# Notes on a minibinder against a helix-turn-helix transcriptional regulator

The target is a helix-turn-helix transcriptional regulator from Mammaliicoccus.

Target sequence: MEIYKYICYELRLIRKDKKLTLADVSNDVDISVPYLGTIERGDKKTTGLMVVLNLAKYYDVDFKDLVRNAELRMEIEKTLEE

Starting binder, the first parent sequence: NNNDDESEEELEKKMRKILEKWFDEVAEEVVEDMSDKYDKKKLRKELKRDRRFYIQMGLIAMMAGEVETKKDVKNMIKILIDN

Modelled complex:
Amino acid sequence: MEIYKYICYELRLIRKDKKLTLADVSNDVDISVPYLGTIERGDKKTTGLMVVLNLAKYYDVDFKDLVRNAELRMEIEKTLEE
Amino acid sequence: NNNDDESEEELEKKMRKILEKWFDEVAEEVVEDMSDKYDKKKLRKELKRDRRFYIQMGLIAMMAGEVETKKDVKNMIKILIDN
């Protein structure tokens, strides 16, 4: 499912914009650094919805806005690849 | 390339159909369940407006094994509303 990897990418962009390391977030959200890295890459569809929601809440970002931004990025990227 | 890509796409379509059915069936139950916290009229409007969003999140959750039943869909919607 294509939209999932763009959602995960949005989470990475938010973390970087806030100047937070993987370790900073992992410690606060009680997950391992490797697992957070896996989430942000969006390579495994089995990561799921709940951890993505918890991260959005941690960053204090409206999840529907995050998903909307992910959809816009996906559409832009598809247009540029054509 | 091979039939695996086509089969995965067909499975996703079947999951989407099931999620659409379950979402529509539980929408009013969600409104009633959360009416002590949220305005019913506003919540009905939001669920109707954002139906596509809830179905997409359901697909993510179902692919990950977090949602398997209609009850799971109902619980997922409640969690999403609170976020």

Every structure and every outcome below is a prediction model's view of the interface, not something measured at the bench.

## Helix 2 along the target's Phe63 to Glu71

Round 1 makes two mutations in the binder: glutamate 9 to serine on helix 1 and phenylalanine 53 to valine on helix 2. Together they are predicted to improve binding, and both are carried forward. Position 9 has no steady contact with the target before or after. Phe53 lies against the target's Phe63, Lys64 and Val67, and Val53 keeps all three neighbors. A compact aliphatic side chain may suit this surface better than an aromatic ring, though the two mutations are not separated here.

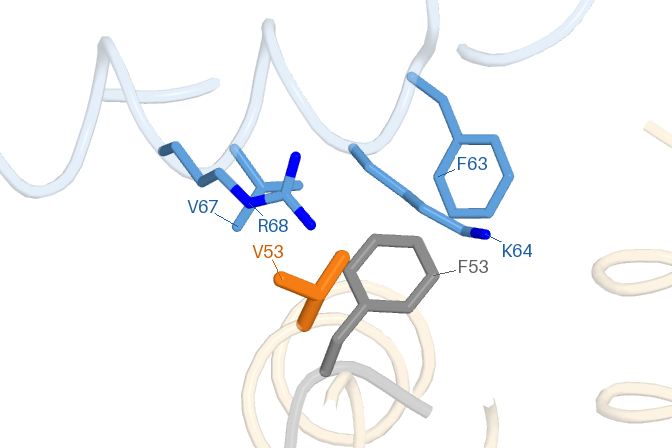
Close-up of phenylalanine 53 to valine, with the old side chain in gray, the new one in orange and the target's Phe63, Lys64, Val67 and Arg68 in blue. Each close-up shows one of several predicted models, with close polar atoms joined by dashes; only those that persist from model to model count as bonds in the text.

Round 2 changes one helix 2 residue, glutamine 56 to alanine. It is predicted to improve binding, and the mutation joins the parent sequence. Gln56 rests on the target's Ile3 and Val67 and hydrogen-bonds to its Glu71. Ala56 gives up that bond and keeps only light contact with the same area. The likely reason is size: a short side chain may fit here more easily than a long one.

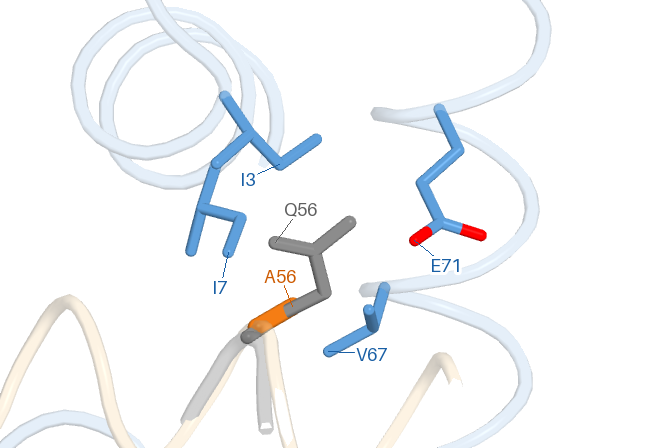
Close-up of glutamine 56 to alanine, with the target's Ile3, Ile7, Val67 and Glu71.

Round 3 pairs glutamate 8 to aspartate on helix 1 with aspartate 50 to tyrosine on helix 2. The pair is predicted to impair binding, so the parent sequence stands. Asp8 still forms a salt bridge with the target's Lys44, but now sits near the like-charged Glu2. Asp50 forms salt bridges with the target's Lys64 and Arg68; Tyr50 lies against both without pairing with either charge. Losing a negative charge beside two positive ones is a plausible cause, but the round cannot say which mutation matters more.

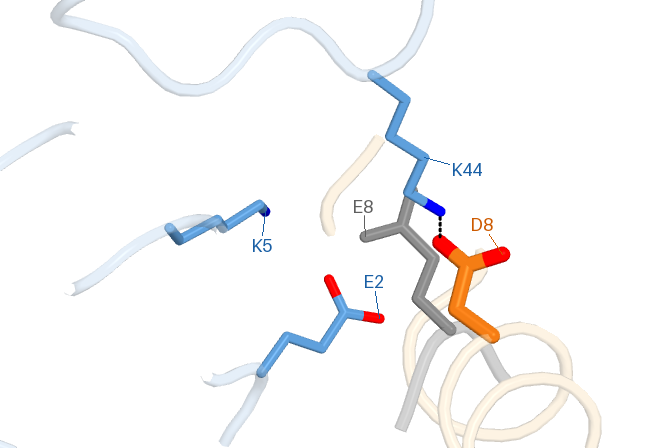
Close-up of glutamate 8 to aspartate, with the target's Glu2, Lys5 and Lys44.

## From the Leu49 patch to the Glu2 edge

Round 4 combines glutamate 66 to alanine, in the loop after helix 2, with leucine 80 to glutamine on helix 3. This is predicted to impair binding severely, and neither mutation is kept. In the parent sequence, the Glu66 side chain hydrogen-bonds to the backbone of the target's Leu49, while Leu80 nestles among Leu49, Leu53 and Phe63. The model settles on no dependable placement for the variant, so there are no new contacts to compare. A polar amide probably sits poorly among those nonpolar residues, but the loss of Glu66 may also contribute.

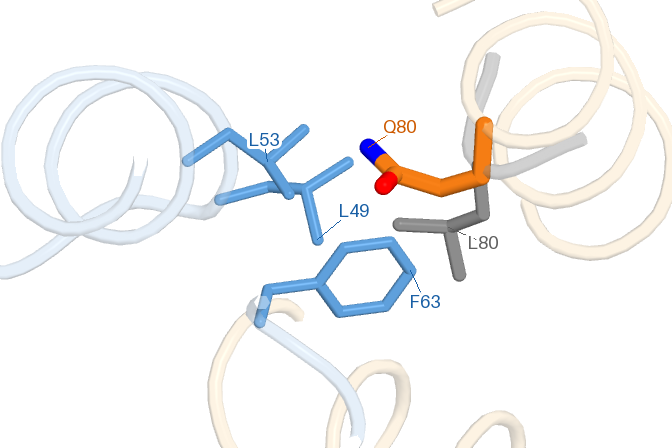
Close-up of leucine 80 to glutamine, the variant laid onto the earlier design's pose, with the target's Leu49, Leu53 and Phe63.

Round 5 tests valine 53 to isoleucine alone. Predicted binding hardly moves, and the parent sequence is unchanged. Ile53 keeps the target's Phe63, Lys64 and Val67 and also reaches Arg68. Meanwhile, the binder's Met57 loses contact with Val52, Ile60 with Gly48 and Met76 with Leu49. The small gain and these small losses may simply offset each other.

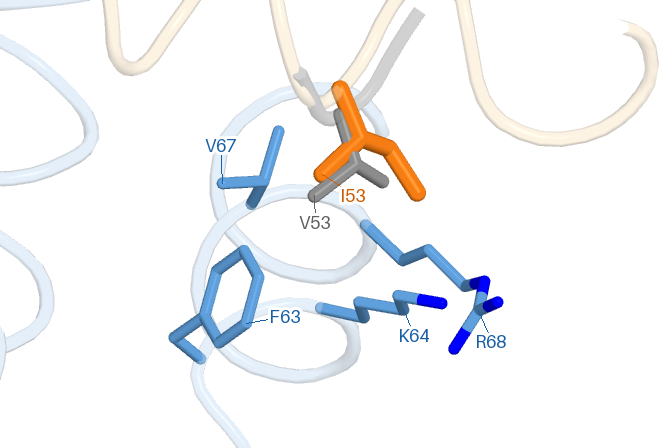
Close-up of valine 53 to isoleucine, with the target's Phe63, Lys64, Val67 and Arg68.

Round 6 brings in glutamate 12 to lysine on helix 1 and returns alanine 56 to glutamine on helix 2. The combination is predicted to impair binding severely and is dropped. Glu12 lies close to the target's like-charged Glu2, and its side chain hydrogen-bonds to the backbone of Ile3; Lys12 makes only glancing contact with Glu2. Gln56 regains its hydrogen bond to Glu71. Elsewhere, salt bridges from the binder's Glu8 to Lys44 and from Asp50 to Lys64 disappear, which may account for part of the drop. The two mutations are not separated.

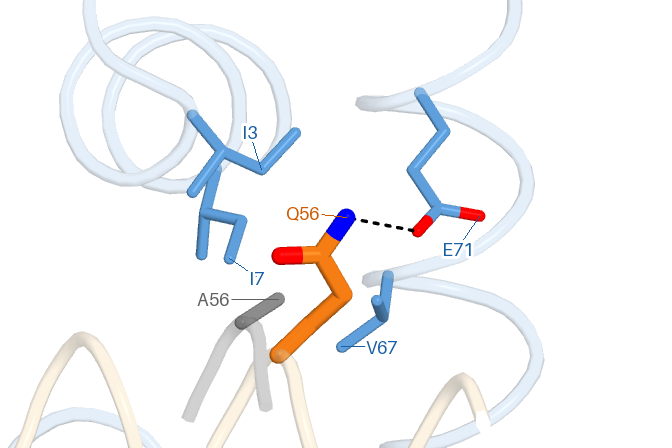
Close-up of alanine 56 to glutamine, with the target's Ile3, Ile7, Val67 and Glu71.

Round 7 joins glutamate 12 to valine with valine 53 to isoleucine. The pair is predicted to improve binding, and both mutations enter the parent sequence. Val12 still rests on the target's Glu2, without Glu12's hydrogen bond to the Ile3 backbone. Ile53 again adds Arg68 to its neighbors, and the binder's Glu8 trades its salt bridge with Lys44 for a hydrogen bond to Tyr4. Since isoleucine 53 alone changed little, the gain points to valine 12, or to the two together. Removing a negative charge from beside Glu2 may ease a repulsion.

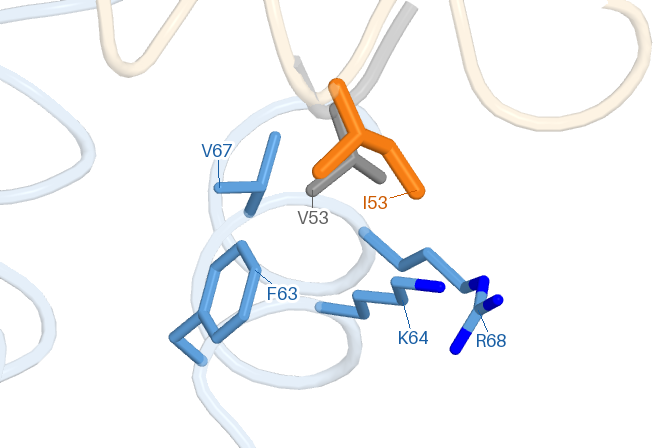
Close-up of valine 53 to isoleucine, with the target's Phe63, Lys64, Val67 and Arg68.

Round 8 changes serine 7 to glutamate, near the start of helix 1. Predicted binding stays about level, and the mutation is not carried forward. Neither side chain has a steady contact with the target, so even a new charge probably has little to act on here.

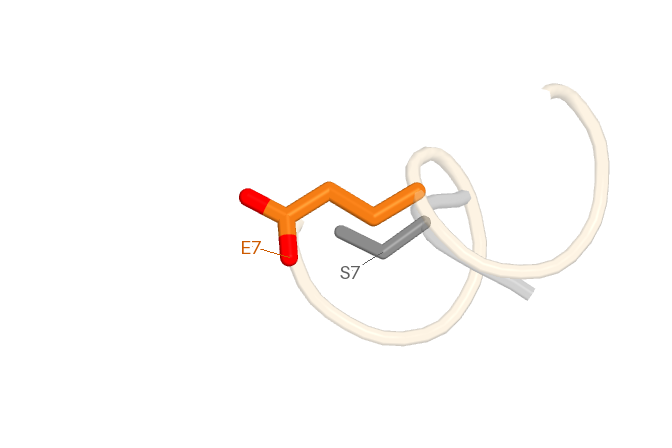
Close-up of serine 7 to glutamate, where no target residue is close enough to be drawn.

## Helices 2 and 3 around the target's Phe63

Round 9 puts isoleucine 53 to tyrosine together with alanine 64 to serine, both on helix 2. Binding is predicted to be severely impaired, and the parent sequence stays. Tyr53 keeps the target's Lys64, Val67 and Arg68 but leaves Phe63, and the binder's Asp50 loses its salt bridge with Arg68. Ser64, like Ala64, has only loose contacts around Thr47 and Gly48. A large ring with a polar hydroxyl may be a poor match for position 53, though serine 64 could share the blame.

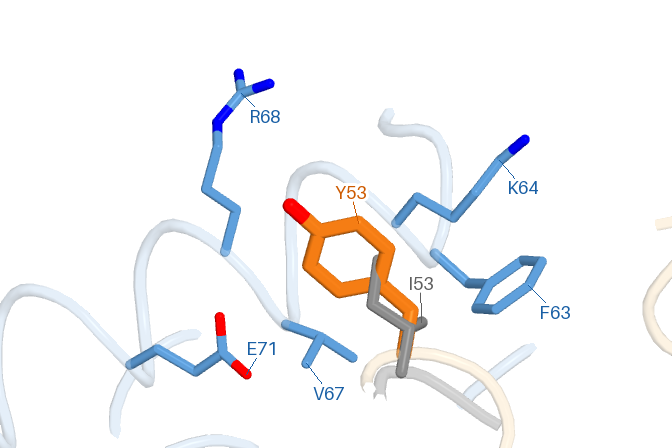
Close-up of isoleucine 53 to tyrosine, with the target's Phe63, Lys64, Val67, Arg68 and Glu71.

Round 10 keeps Ile53 and pairs alanine 64 to serine with leucine 80 to valine. This too is predicted to impair binding severely, and neither mutation is retained. Leu80 touches the target's Leu49, Leu53 and Phe63; Val80 manages only slight contact with Leu53. The binder's Ile60, Ala61 and Glu66 move onto Leu49, but Ile53 loses Phe63, and Met57 loses Leu53 and Val67. Valine is probably too short to fill leucine's place, while the part played by serine 64 remains unclear.

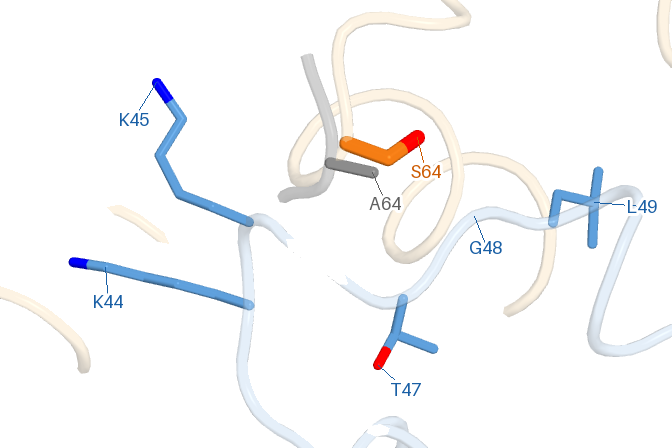
Close-up of alanine 64 to serine, with the target's Lys44, Lys45, Thr47, Gly48 and Leu49.

Round 11 tries isoleucine 53 to phenylalanine with asparagine 83 to glutamine, the latter at the binder's last residue. The pair is predicted to impair binding severely, leaving the parent sequence as it was. Before the change, Ile53 spans the target's Phe63, Lys64, Val67 and Arg68, and Asn83 also leans on Phe63. Afterwards the model offers no reliable placement. The starting design carried Phe53 and was still placed, so the ring alone does not explain this collapse.

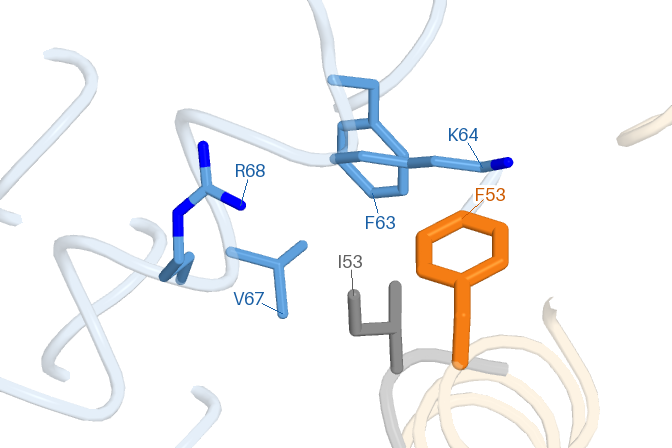
Close-up of isoleucine 53 to phenylalanine, with the target's Phe63, Lys64, Val67 and Arg68.

Round 12 makes two helix 2 mutations, alanine 56 to asparagine and methionine 63 to phenylalanine. Together they are predicted to leave binding much as it was, and they are set aside. Asn56 touches the target's Ile3 and Val67 and hydrogen-bonds to Glu71, where Ala56 had only Ile3. The binder's new Phe63 keeps Met63's contacts with the target's Tyr4 and Lys44. The contacts do not explain why the extra ones bring no predicted gain.

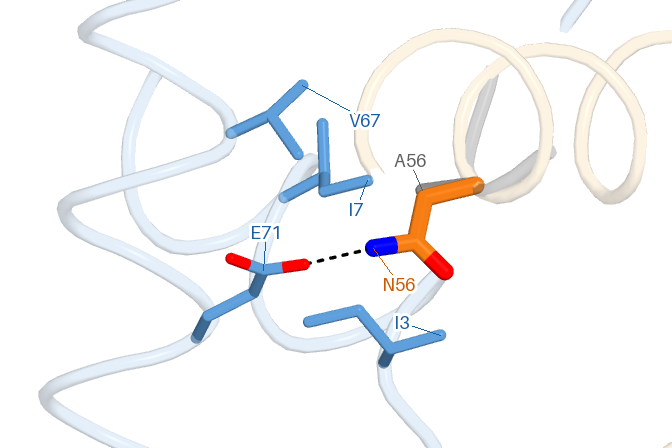
Close-up of alanine 56 to asparagine, with the target's Ile3, Ile7, Val67 and Glu71.

Round 13 changes leucine 80 to alanine and asparagine 83 to phenylalanine. Binding is predicted to be severely impaired, and both are discarded. Ala80 has no steady contact with the target. The binder's Phe83 shifts from the target's Phe63 to Met50, Leu53 and Lys57, while Met57 loses Leu53 and Val67. Alanine is probably too small to replace leucine, and the new ring at 83 does not make up for it.

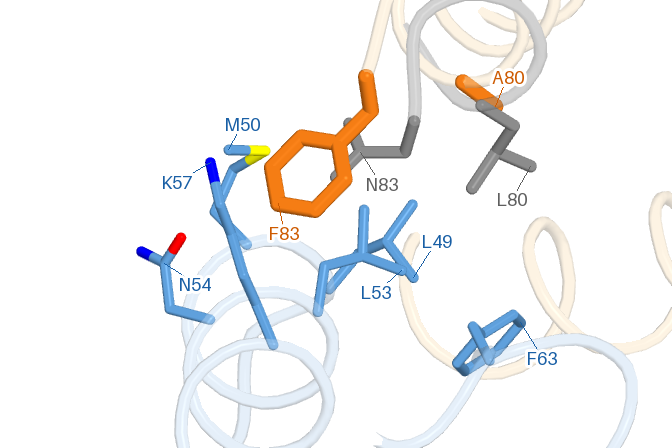
Close-up of asparagine 83 to phenylalanine and leucine 80 to alanine, with the target's Leu49, Met50, Leu53, Asn54, Lys57 and Phe63.

Round 14 alters two helix 3 residues, methionine 76 to valine and leucine 80 to methionine. Predicted binding is about the same, and the parent sequence holds. Val76 rests more firmly on the target's Leu49 than Met76 did. Met80 keeps Leu49 and Phe63 but not Leu53, which the binder's Asn83 now touches. Methionine is nonpolar and close to leucine in size, which may be why the swap is tolerated.

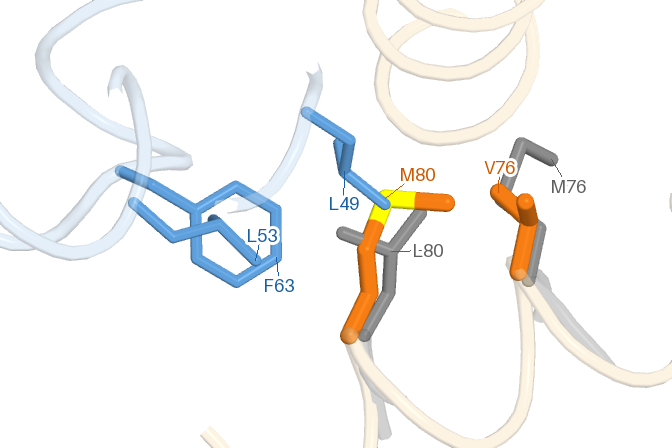
Close-up of leucine 80 to methionine and methionine 76 to valine, with the target's Leu49, Leu53 and Phe63.

Round 15 couples glutamate 8 to threonine on helix 1 with leucine 80 to phenylalanine on helix 3. The pair is predicted to impair binding severely and goes no further. Glu8 had a hydrogen bond to the target's Tyr4, and Leu80 its usual three nonpolar neighbors; the variant has no trustworthy placement to set against them. Phenylalanine is nonpolar but bulkier than leucine, so it may not fit, though threonine 8 cannot be ruled out as a cause.

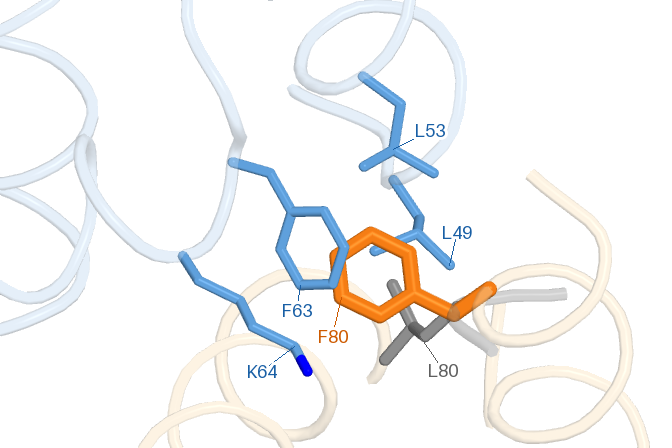
Close-up of leucine 80 to phenylalanine, the variant laid onto the earlier design's pose, with the target's Leu49, Leu53, Phe63 and Lys64.

## The Lys64 edge, the Leu49 patch and Ile3

Round 16 takes glutamate 46 to serine and aspartate 50 to glutamate, both on helix 2. Predicted binding barely shifts, and the parent sequence is kept. Ser46 loses Glu46's salt bridge with the target's Lys64 and has no steady contact of its own. Glu50 preserves Asp50's salt bridges with Lys64 and Arg68. The negative charge remaining at position 50 may be enough for this edge.

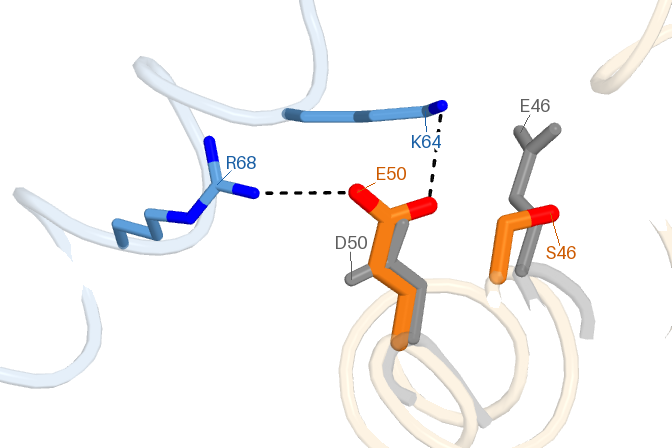
Close-up of aspartate 50 to glutamate and glutamate 46 to serine, with the target's Lys64 and Arg68.

Round 17 is a single mutation, isoleucine 53 to leucine. It is predicted to make little difference to binding and is not adopted. Leu53 keeps the target's Lys64, Val67 and Arg68 but gives up Phe63, while the binder's Ala56 gains Val67 and Ala61 gains Leu49. The two side chains are equally nonpolar and alike in size, which fits the even result.

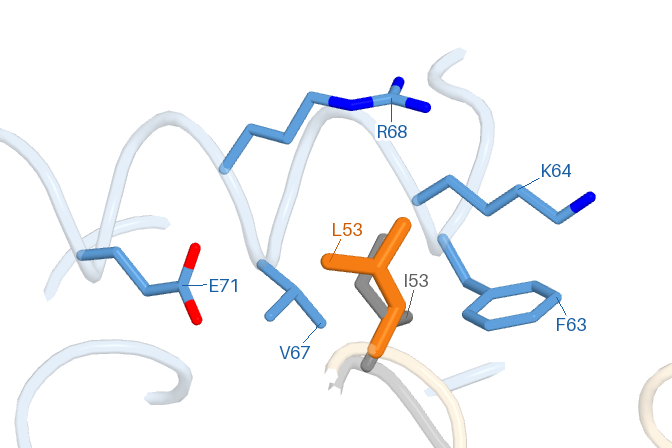
Close-up of isoleucine 53 to leucine, with the target's Phe63, Lys64, Val67, Arg68 and Glu71.

Round 18 joins glutamate 66 to serine with leucine 80 to glutamine. The pair is predicted to impair binding severely, and the parent sequence remains. As in round 4, Glu66's bond to the Leu49 backbone and Leu80's nonpolar contacts are at stake, and the model again finds no dependable placement. Glutamine's polarity is a likely cause, but position 66 changes in both rounds, so its share stays unknown.

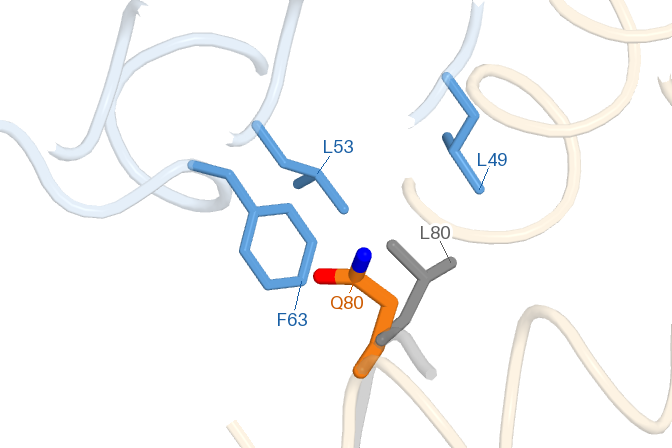
Close-up of leucine 80 to glutamine, the variant laid onto the earlier design's pose, with the target's Leu49, Leu53 and Phe63.

Round 19 changes alanine 56 to serine. Predicted binding is nearly unchanged, and alanine stays. Ser56 lies loosely near the target's Ile3, Ile7, Val67 and Glu71, whereas Ala56 rests on Ile3. Serine is almost as small as alanine, which may be why little changes.

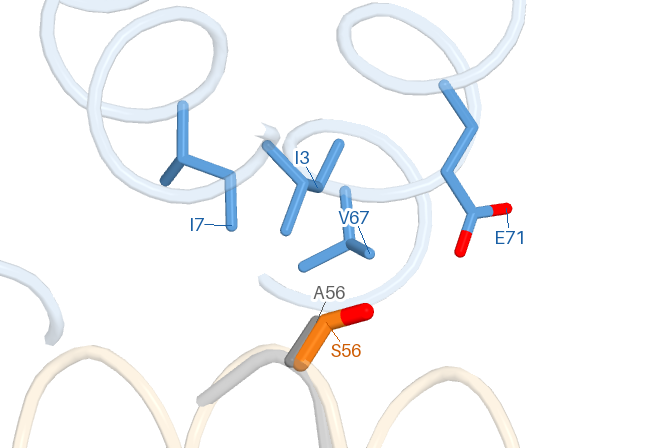
Close-up of alanine 56 to serine, with the target's Ile3, Ile7, Val67 and Glu71.

The best design overall is the parent sequence set in round 7. It differs from the start by serine 9, valine 12, isoleucine 53 and alanine 56, and is predicted to bind far better than the starting design.

Final binder: NNNDDESESELVKKMRKILEKWFDEVAEEVVEDMSDKYDKKKLRKELKRDRRIYIAMGLIAMMAGEVETKKDVKNMIKILIDN

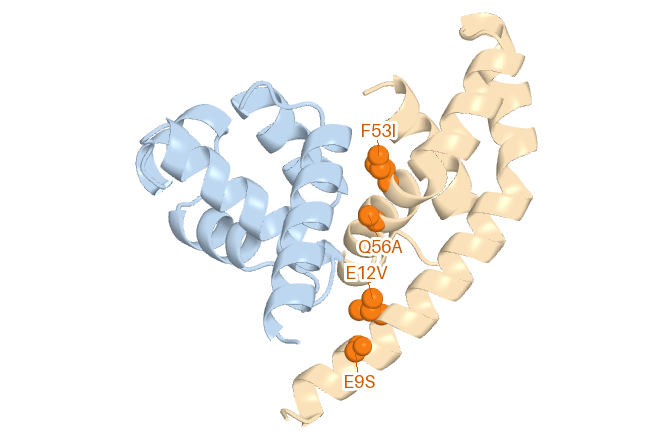
The whole final complex, with the target in pale blue, the binder in pale orange and the side chains that differ from the start as orange spheres.

## What this target wants from a binder

The predictions favor a nonpolar core on two binder helices. At position 80, facing the target's Leu49, Leu53 and Phe63, leucine and methionine hold up. Valine, alanine, phenylalanine and glutamine all appear in severely impaired designs, though always beside a second mutation. At position 53, valine, isoleucine and leucine serve about equally well against Lys64 and Val67; aromatic rings look less suitable, with the same caution about partners.

Around that core, the predictions favor a negative charge at position 50, facing Lys64 and Arg68. Aspartate and glutamate both provide it, and with glutamate there, position 46 seems able to lose its own charge. Position 56, near Ile3 and Glu71, favors a small side chain: alanine, serine and asparagine look similar, while glutamine is less favored. At position 12, beside Glu2, the predictions favor valine over glutamate.

Some positions stay open. Glu66 was changed only alongside Leu80, so keeping its bond to the Leu49 backbone is prudent rather than proven. Changes at 8, 64 and 83 also came only with partners. What to avoid is clearer: a polar or poorly sized side chain at 80, a bulky ring at 53, the loss of negative charge at 50, and a long side chain at 56.